Side-chain replacements in a nanobody modelled against an archaeal nitrogenase cofactor biosynthesis protein

The starting design was a 124-residue nanobody (VHH) modelled on a dinitrogenase iron-molybdenum cofactor biosynthesis protein from Euryarchaeota, possibly a single domain of it. All structures and effects described here are computed predictions that have not been checked by experiment.

Target sequence: MRIGIPVMDKNGYESIIGQHFGRVPYFAIVDMEKKDISFIDNTSEHFGGMGKPPELLRSNDVEIMLCSALGPKAIQLFESYGIEIFVGASGTVRNTMEQWKNGNLREATDANACKEHRH

Starting nanobody: QVQLVESGGGLVQAGDSLTLSCAASGRTISLYTVGWFRQHPGKEREFVASIVMFEGSTYYADSVKGRFTISRDDVKNMVYLQMNSLKPEDTAVYYCAAGRALNPNLPEEKYAYWGQGTQVTVSS

Here is the predicted structure of the unmutated complex.
């Protein structure tokens, strides 16, 4: 099981998370079984290749993305690739992993949308 | 979306054993912490035991430690509570709950999904 985190640098667990998944230079990849961290370049979005960050993450077997914020259309897109989204992350990869493990990030899904406020 | 259903409650005598089951559906719970809570008549709900589904670490309330054992079958999406040496003080409604975390010390307010409860009554 692999976790993707948008980051601004390649500094292991001390890498700083980025605010916009489509504008970060890298994704950190945390492998929960192997207990290691690696990095991939975010080469996909602006040049027409395989296109989009969800495709890039899925081709690297990422099942979960942890990030600061994500809009509803982006949530739907990641979910269509089978990638679960957690929001509210801050600081480093280390901080973000601790937040997630302790249940301090919020899962962002269509199922979590408040139905009473859709009028 | 996770749905939880408890089973295995009933009326037993002091000193008896009983196994509660919690069946999860809707999605796999491999990245959840599952806990058992209980509510005695007229009291607030209290923590009993928890297990992290991914790696199997557990935590127990002092009042049940050594008597109760929590276990899992993550292939079947099941959690069990083996209750031995039951006492009248164990009489309660028992709830299964799940929170998206990898921490056996997960606070009660972080458990997002709850079952309907199963009654355990221990007579003297």
């Amino acid at each position: 099981m692999r976790i993707g985190i948008p980051v601004m640098d390649k500094n292991g667990y001390e890498s700083i998370i980025g605010q916009h998944f489509g504008r970060v230079p890298y994704f950190a990849i945390v492998d929960m079984e192997k207990k290691d961290i690696s990095f991939i370049d975010n080469t996909s979005e602006h040049f027409g290749g395989m296109g989009k960050p969800p495709e890039l993450l899925r081709s690297n077997d990422v099942e979960i993305m942890l990030c600061s914020a994500l809009g509803p259309k982006a949530i739907q897109l990641f979910e269509s690739y089978g990638i679960e989204i957690f929001v509210g992350a801050s600081g480093t990869v280390r901080n973000t992993m601790e937040q997630w493990k302790n249940g301090n990030l919020r899962e962002a899904t269509d199922a979590n949308a408040c139905k009473e406020h859709r009028h | 979306q996770v749905q939880l259903v408890e089973s295995g409650g009933g009326l037993v005598q002091a000193g008896d054993s009983l196994t509660l089951s919690c069946a999860a559906s809707g999605r796999t719970i491999s990245l959840y912490t599952v806990g058992w809570f209980r509510q005695h008549p007229g009291k607030e709900r209290e923590f009993v035991a928890s297990i992290v589904m991914f790696e199997g670490s557990t935590y127990y309330a002092d009042s049940v430690k050594g008597r109760f054992t929590i276990s899992r079958d993550d292939v079947k999406n099941m959690v069990y509570l083996q209750m031995n040496s039951l006492k009248p003080e164990d009489t309660a409604v028992y709830y299964c709950a799940a929170g998206r975390a990898l921490n056996p010390n997960l606070p009660e307010e972080k458990y997002a999904y709850w079952g309907q409860g199963t009654q355990v009554t221990v007579s003297s």

Residues are numbered sequentially along each chain, without an antibody numbering scheme. From CDR1, binder R27 formed salt bridges with target E84 and E107, and L31 lay against target M1 and W100. F54 of CDR2 rested on target M32. In CDR3, R100 also paired with target E84 and E107 and leaned on F86, while L102 covered target W100 and K101 and made a backbone-to-backbone hydrogen bond with the latter. Binder N103 hydrogen-bonded to target N102, and binder K110 to target N104 and the G103 backbone.

Step 1. S30->R, in CDR1, improved predicted binding. The serine had made no lasting contact with the target, whereas the arginine formed a salt bridge with E33 in a target loop. Its length and positive charge probably let it use a carboxylate that serine could not reach. R30 was carried forward.

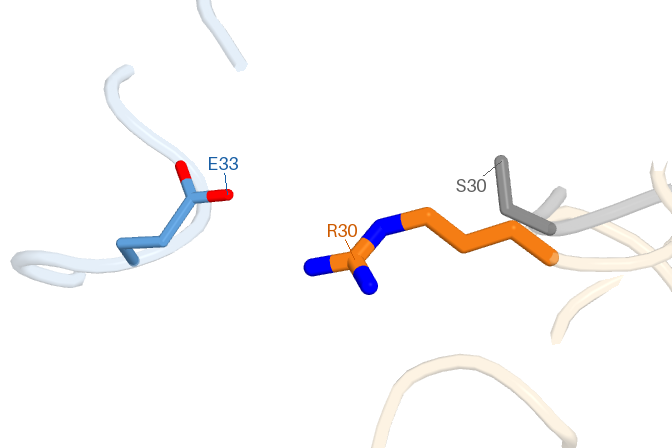
S30->R beside target E33, with the old side chain in gray, the new one in orange and target residues in blue. Here and below, any dashes link polar atoms that lie close in one sampled model; the text follows the consensus of the predictions, so the two can differ.

Step 2. N103->D, in CDR3, sent computed binding sharply down. The asparagine had hydrogen-bonded to target N102, and with aspartate the nanobody could not be placed reliably. Aspartate has a similar shape but trades the amide's donor group for a negative charge, which may be unwelcome here. N103 stayed.

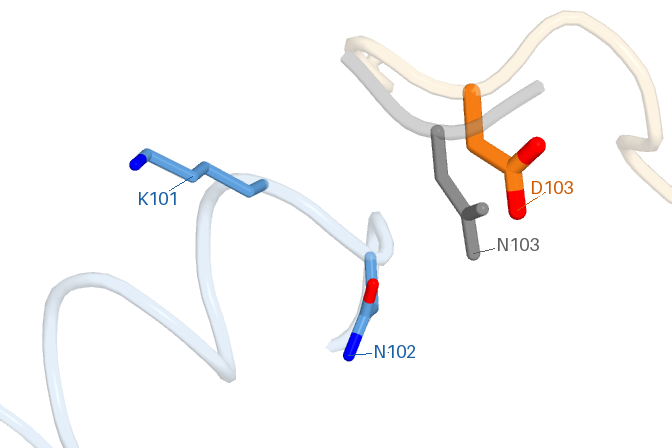
N103->D with target K101 and N102.

Step 3. R100->H, in CDR3, gave a poorer predicted binder. The salt bridges to target E84 and E107 disappeared. The histidine instead lay against target F86 and W100 and hydrogen-bonded to W100, while binder Y113 gained a hydrogen bond to target E107. These contacts apparently did not repay the lost charge pairing, and the replacement was dropped.

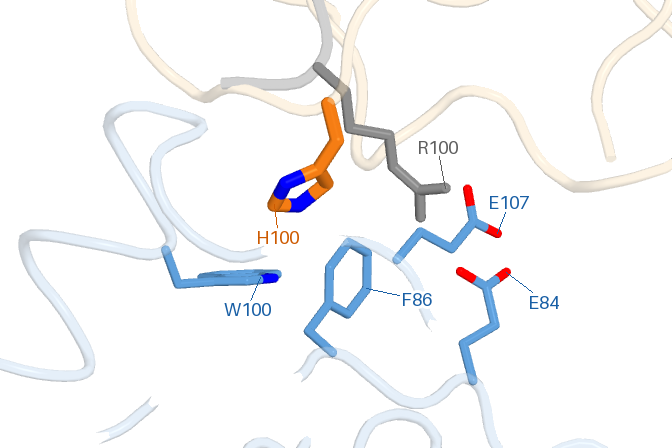
R100->H with target E84, F86, W100 and E107.

Step 4. L102->N, in CDR3, was expected to reduce affinity greatly. Leucine had covered target W100 and K101 and bonded to the K101 backbone, but the asparagine variant had no dependable binding position. A polar amide is probably a poor partner for an indole ring and the hydrocarbon stem of a lysine. Leucine was retained.

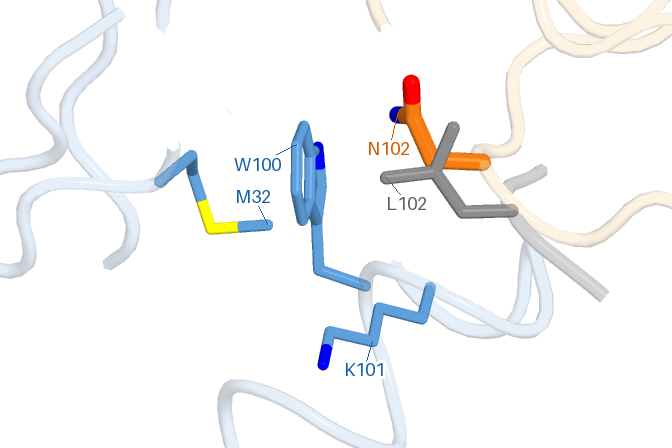
L102->N with target M32, W100 and K101.

Step 5. With A101->Q, also in CDR3, the modelled interface deteriorated severely. The alanine had nestled against target N102, at the end of a helix. No trustworthy complex emerged with glutamine, perhaps because so close an approach left little room for a longer side chain. It was not kept.

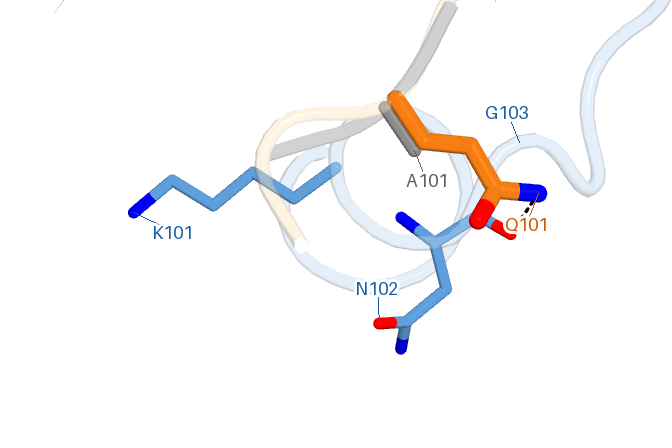
A101->Q with target K101, N102 and G103.

Step 6. A101->D likewise produced a far poorer predicted binder. The alanine's contact with target N102 again gave way to an uncertain placement. Aspartate is shorter than glutamine but still larger and more polar than alanine, so both results suggested a need for a small, nonpolar residue. A101 remained.

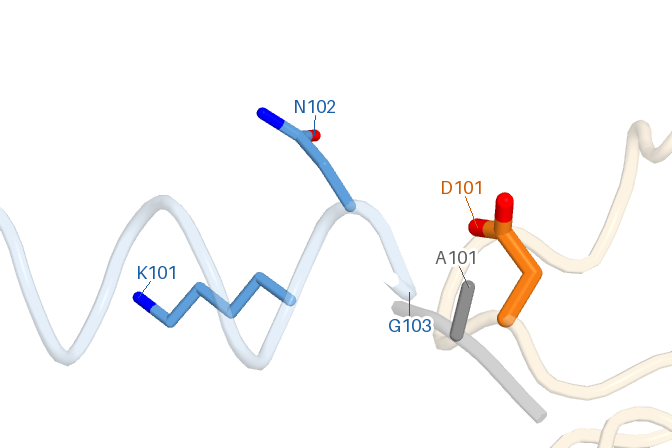
A101->D with target K101, N102 and G103.

Step 7. N103->F strongly reduced predicted binding. The ring could not reproduce the asparagine's hydrogen bond to target N102, and the model found no settled pose. Since neither an acid nor an aromatic group served, this position may favor a compact, neutral polar side chain. The best design so far was unchanged.

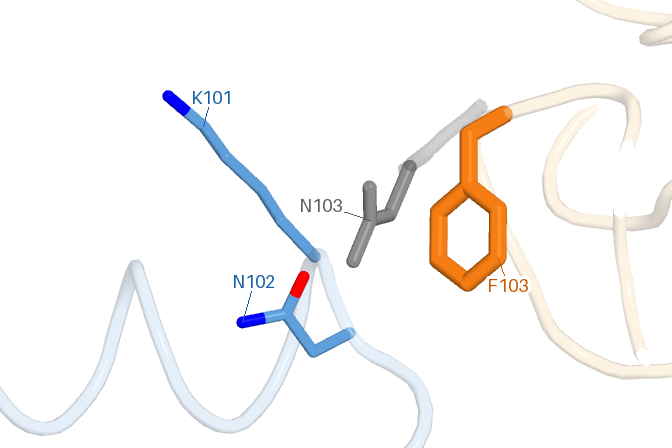
N103->F with target K101 and N102.

Step 8. Computed binding fell steeply with A101->S/L102->F. The original pair had contacted target W100, K101 and N102, whereas the variant could not be positioned with any certainty. Serine added polarity and phenylalanine added rigid bulk, and either might have disturbed the fit. Their effects could not be separated, and both were discarded.

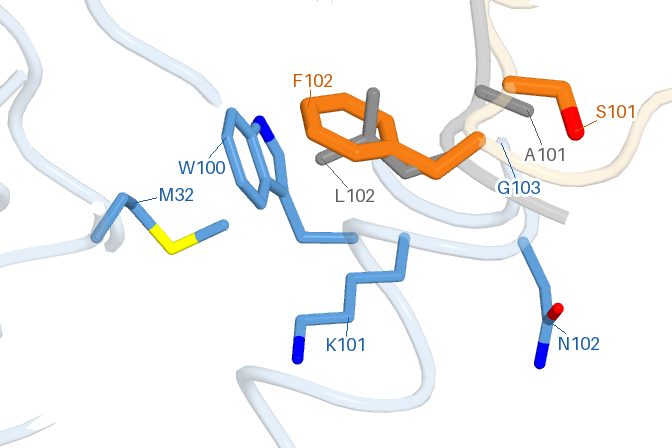
A101->S/L102->F with target M32, W100, K101, N102 and G103.

Step 9. I29->L/R100->I, in CDR1 and CDR3, was expected to enhance affinity. Neither residue at binder position 29 touched the target consistently. I100 gave up the arginine's salt bridges but fitted against target F86, L105, R106 and E107, with a backbone-to-backbone hydrogen bond to target G103. Binder R27 exchanged its salt bridge with target E84 for one with E79 and settled against E107, which also accepted a hydrogen bond from the binder V2 backbone. Binder N103 lost its bond to target N102, suggesting that this bond alone did not explain steps 2 and 7. A branched hydrocarbon may fill the surface beside target F86 better than arginine or histidine, although a contribution from L29 could not be excluded. Both replacements were carried forward.

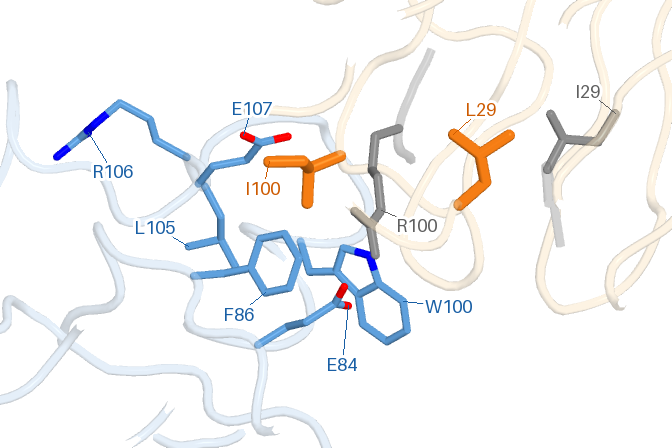
I29->L/R100->I with target E84, F86, W100, L105, R106 and E107.

Step 10. R27->Y/F54->E, in CDR1 and CDR2, made the modelled interface much worse. R27 had paired with target E79 and E107, touched F86 and bonded to the A108 backbone; tyrosine merely rested against E79 and E84. F54 had lain across target M1, M32 and E33, whereas glutamate only grazed the methionines. Binder I100 also lost its backbone bond to target G103. Removing a cation from an acidic patch and placing an anion beside methionines and a glutamate were both plausible costs, but neither was isolated. The pair was rejected.

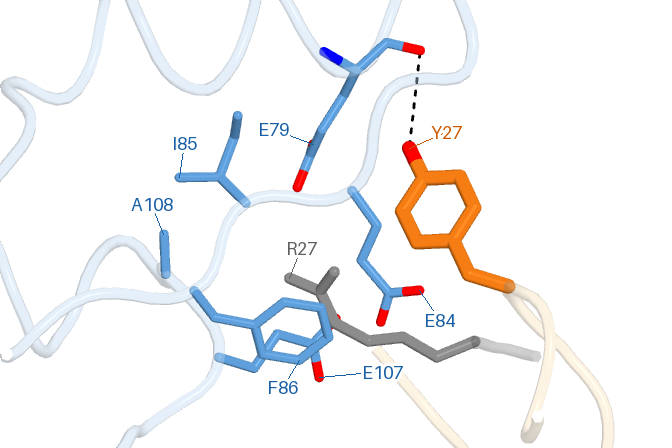
R27->Y with target E79, E84, I85, F86, E107 and A108.

Step 11. T28->S, in CDR1, left predicted binding essentially unchanged. Threonine had hydrogen-bonded to target E84 through both backbone and side chain, and serine kept only the backbone bond. The side-chain bond therefore seemed to contribute little. The best design so far kept T28.

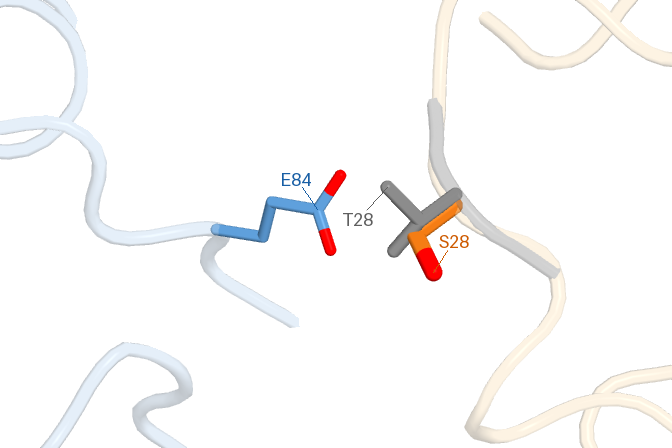
T28->S with target E84.

Step 12. Computed binding went down with L106->I, in CDR3. Leucine had brushed target N102 and G103, and isoleucine brushed only N102. Hydrogen bonds were lost from the binder V2 backbone to target E107, from R27 to the target A108 backbone, and from the T28 backbone to target E84. Others appeared from the binder Q1 backbone and Y113 to target E107, and between the backbones of binder N103 and target K101. Branching nearer the main chain may have altered the loop, but the contacts offered no clear explanation. L106 was kept.

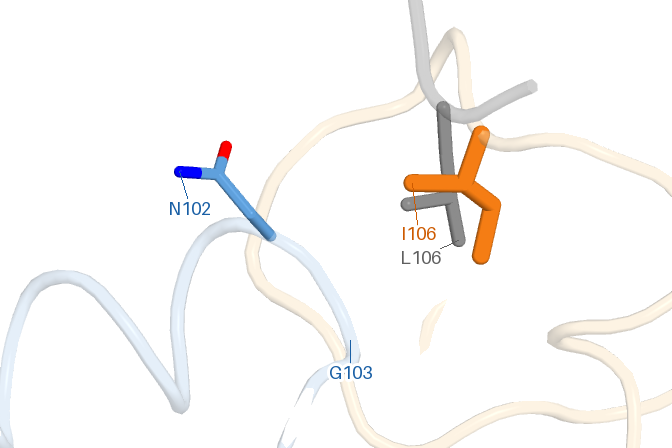
L106->I with target N102 and G103.

Step 13. L31->G, in CDR1, yielded a better predicted binder. Leucine had pressed against target M1, I64, F86 and W100, and glycine preserved only the backbone hydrogen bond to W100. Binder Y32 gained a hydrogen bond to target E84, and Y113 one to E107, while the same V2, R27 and T28 bonds were lost as in step 12. Removing hydrophobic contact usually carries a cost, so the leucine may have been crowded, or glycine's flexibility may have let the loop seat Y32 better. G31 was carried forward.

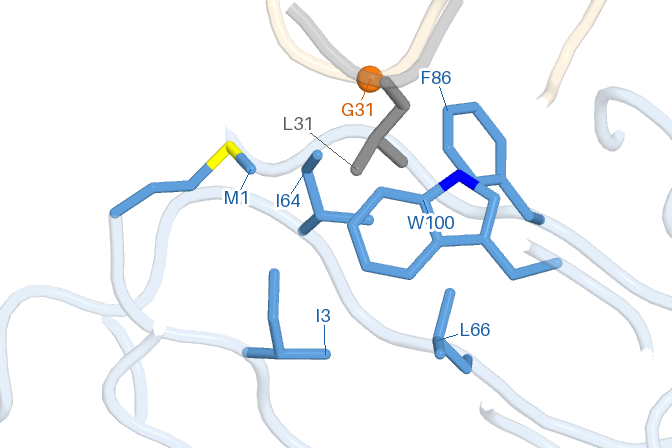
L31->G with target M1, I3, I64, L66, F86 and W100.

Step 14. L102->D greatly reduced predicted binding. Aspartate still touched target W100 but lost both the side-chain contact and the backbone bond with target K101. Binder Y32 lost its hydrogen bond to target E84, while the T28 backbone regained one. As in step 4, this surface appeared to prefer a hydrocarbon, despite the lysine's positive charge. The replacement was dropped.

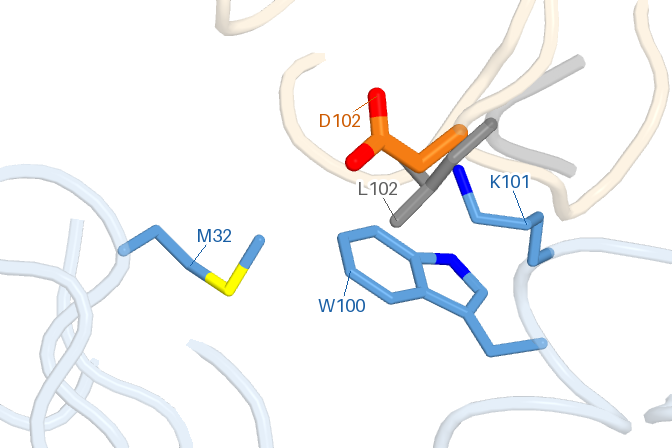
L102->D with target M32, W100 and K101.

Step 15. I100->W/L102->D was also a much poorer predicted binder. Isoleucine had contacted target F86, R106 and E107, whereas the tryptophan lay against target I64, F86 and W100. Binder R30 lost a salt bridge it had acquired with target E63. D102 retained the leucine's contacts with target W100 and K101, including the backbone bond, so these alone were evidently insufficient. Because L102->D was already very costly by itself, the tryptophan's own effect remained uncertain. Neither was kept.

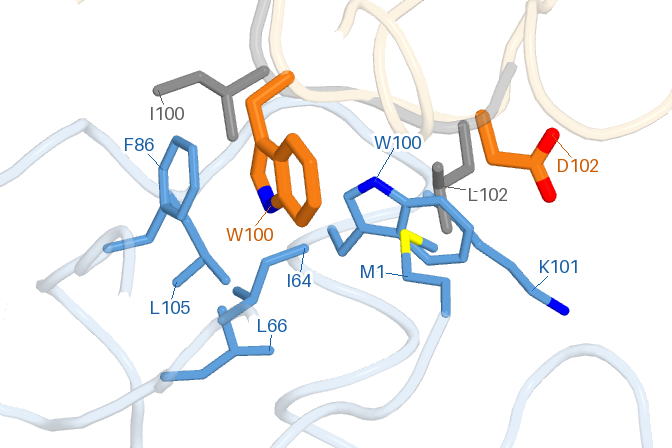
I100->W/L102->D with target M1, I64, L66, F86, W100, K101 and L105.

The best design overall came from step 13 and carried I29->L/S30->R/L31->G/R100->I. It was a far better predicted binder than the starting design, with a confidently modelled interface.

Final nanobody: QVQLVESGGGLVQAGDSLTLSCAASGRTLRGYTVGWFRQHPGKEREFVASIVMFEGSTYYADSVKGRFTISRDDVKNMVYLQMNSLKPEDTAVYYCAAGIALNPNLPEEKYAYWGQGTQVTVSS

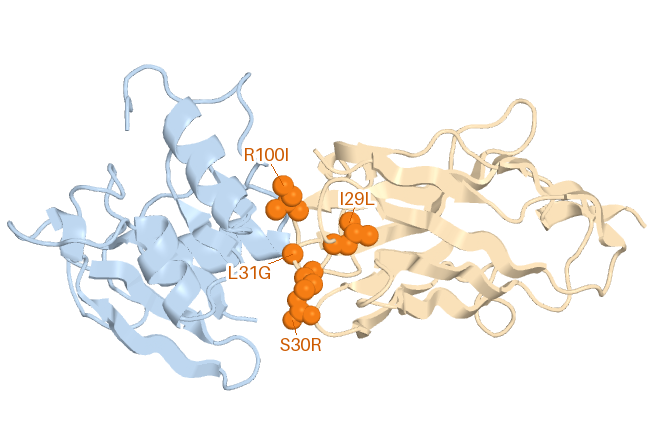
The whole final complex, with the target in pale blue, the binder in pale orange and side chains that differ from the start as orange spheres.

For this target, the predictions favored positive charge in CDR1 facing the acidic residues, with R30 reaching target E33 and E63, and R27 reaching E79 and E107. Nonpolar side chains met the hydrophobic surfaces: binder L102 on target W100 and K101, I100 beside target F86, and F54 on target M1 and M32. The support for R27, F54 and I100 came from paired replacements and was less direct. Glycine was preferred to leucine at binder position 31, where the backbone bonded to target W100. Binder Y32, K110 and Y113 added hydrogen bonds to target E84, N104 and E107, respectively, though none was varied.

The predictions most strongly favored preserving binder A101, L102 and N103, a small, an aliphatic and a neutral polar residue set against the end of the target's W100 to N102 helix. They argued against aspartate at any of the three, amides at 101 or 102, and phenylalanine at 103, and less strongly against histidine at binder position 100 and isoleucine at 106.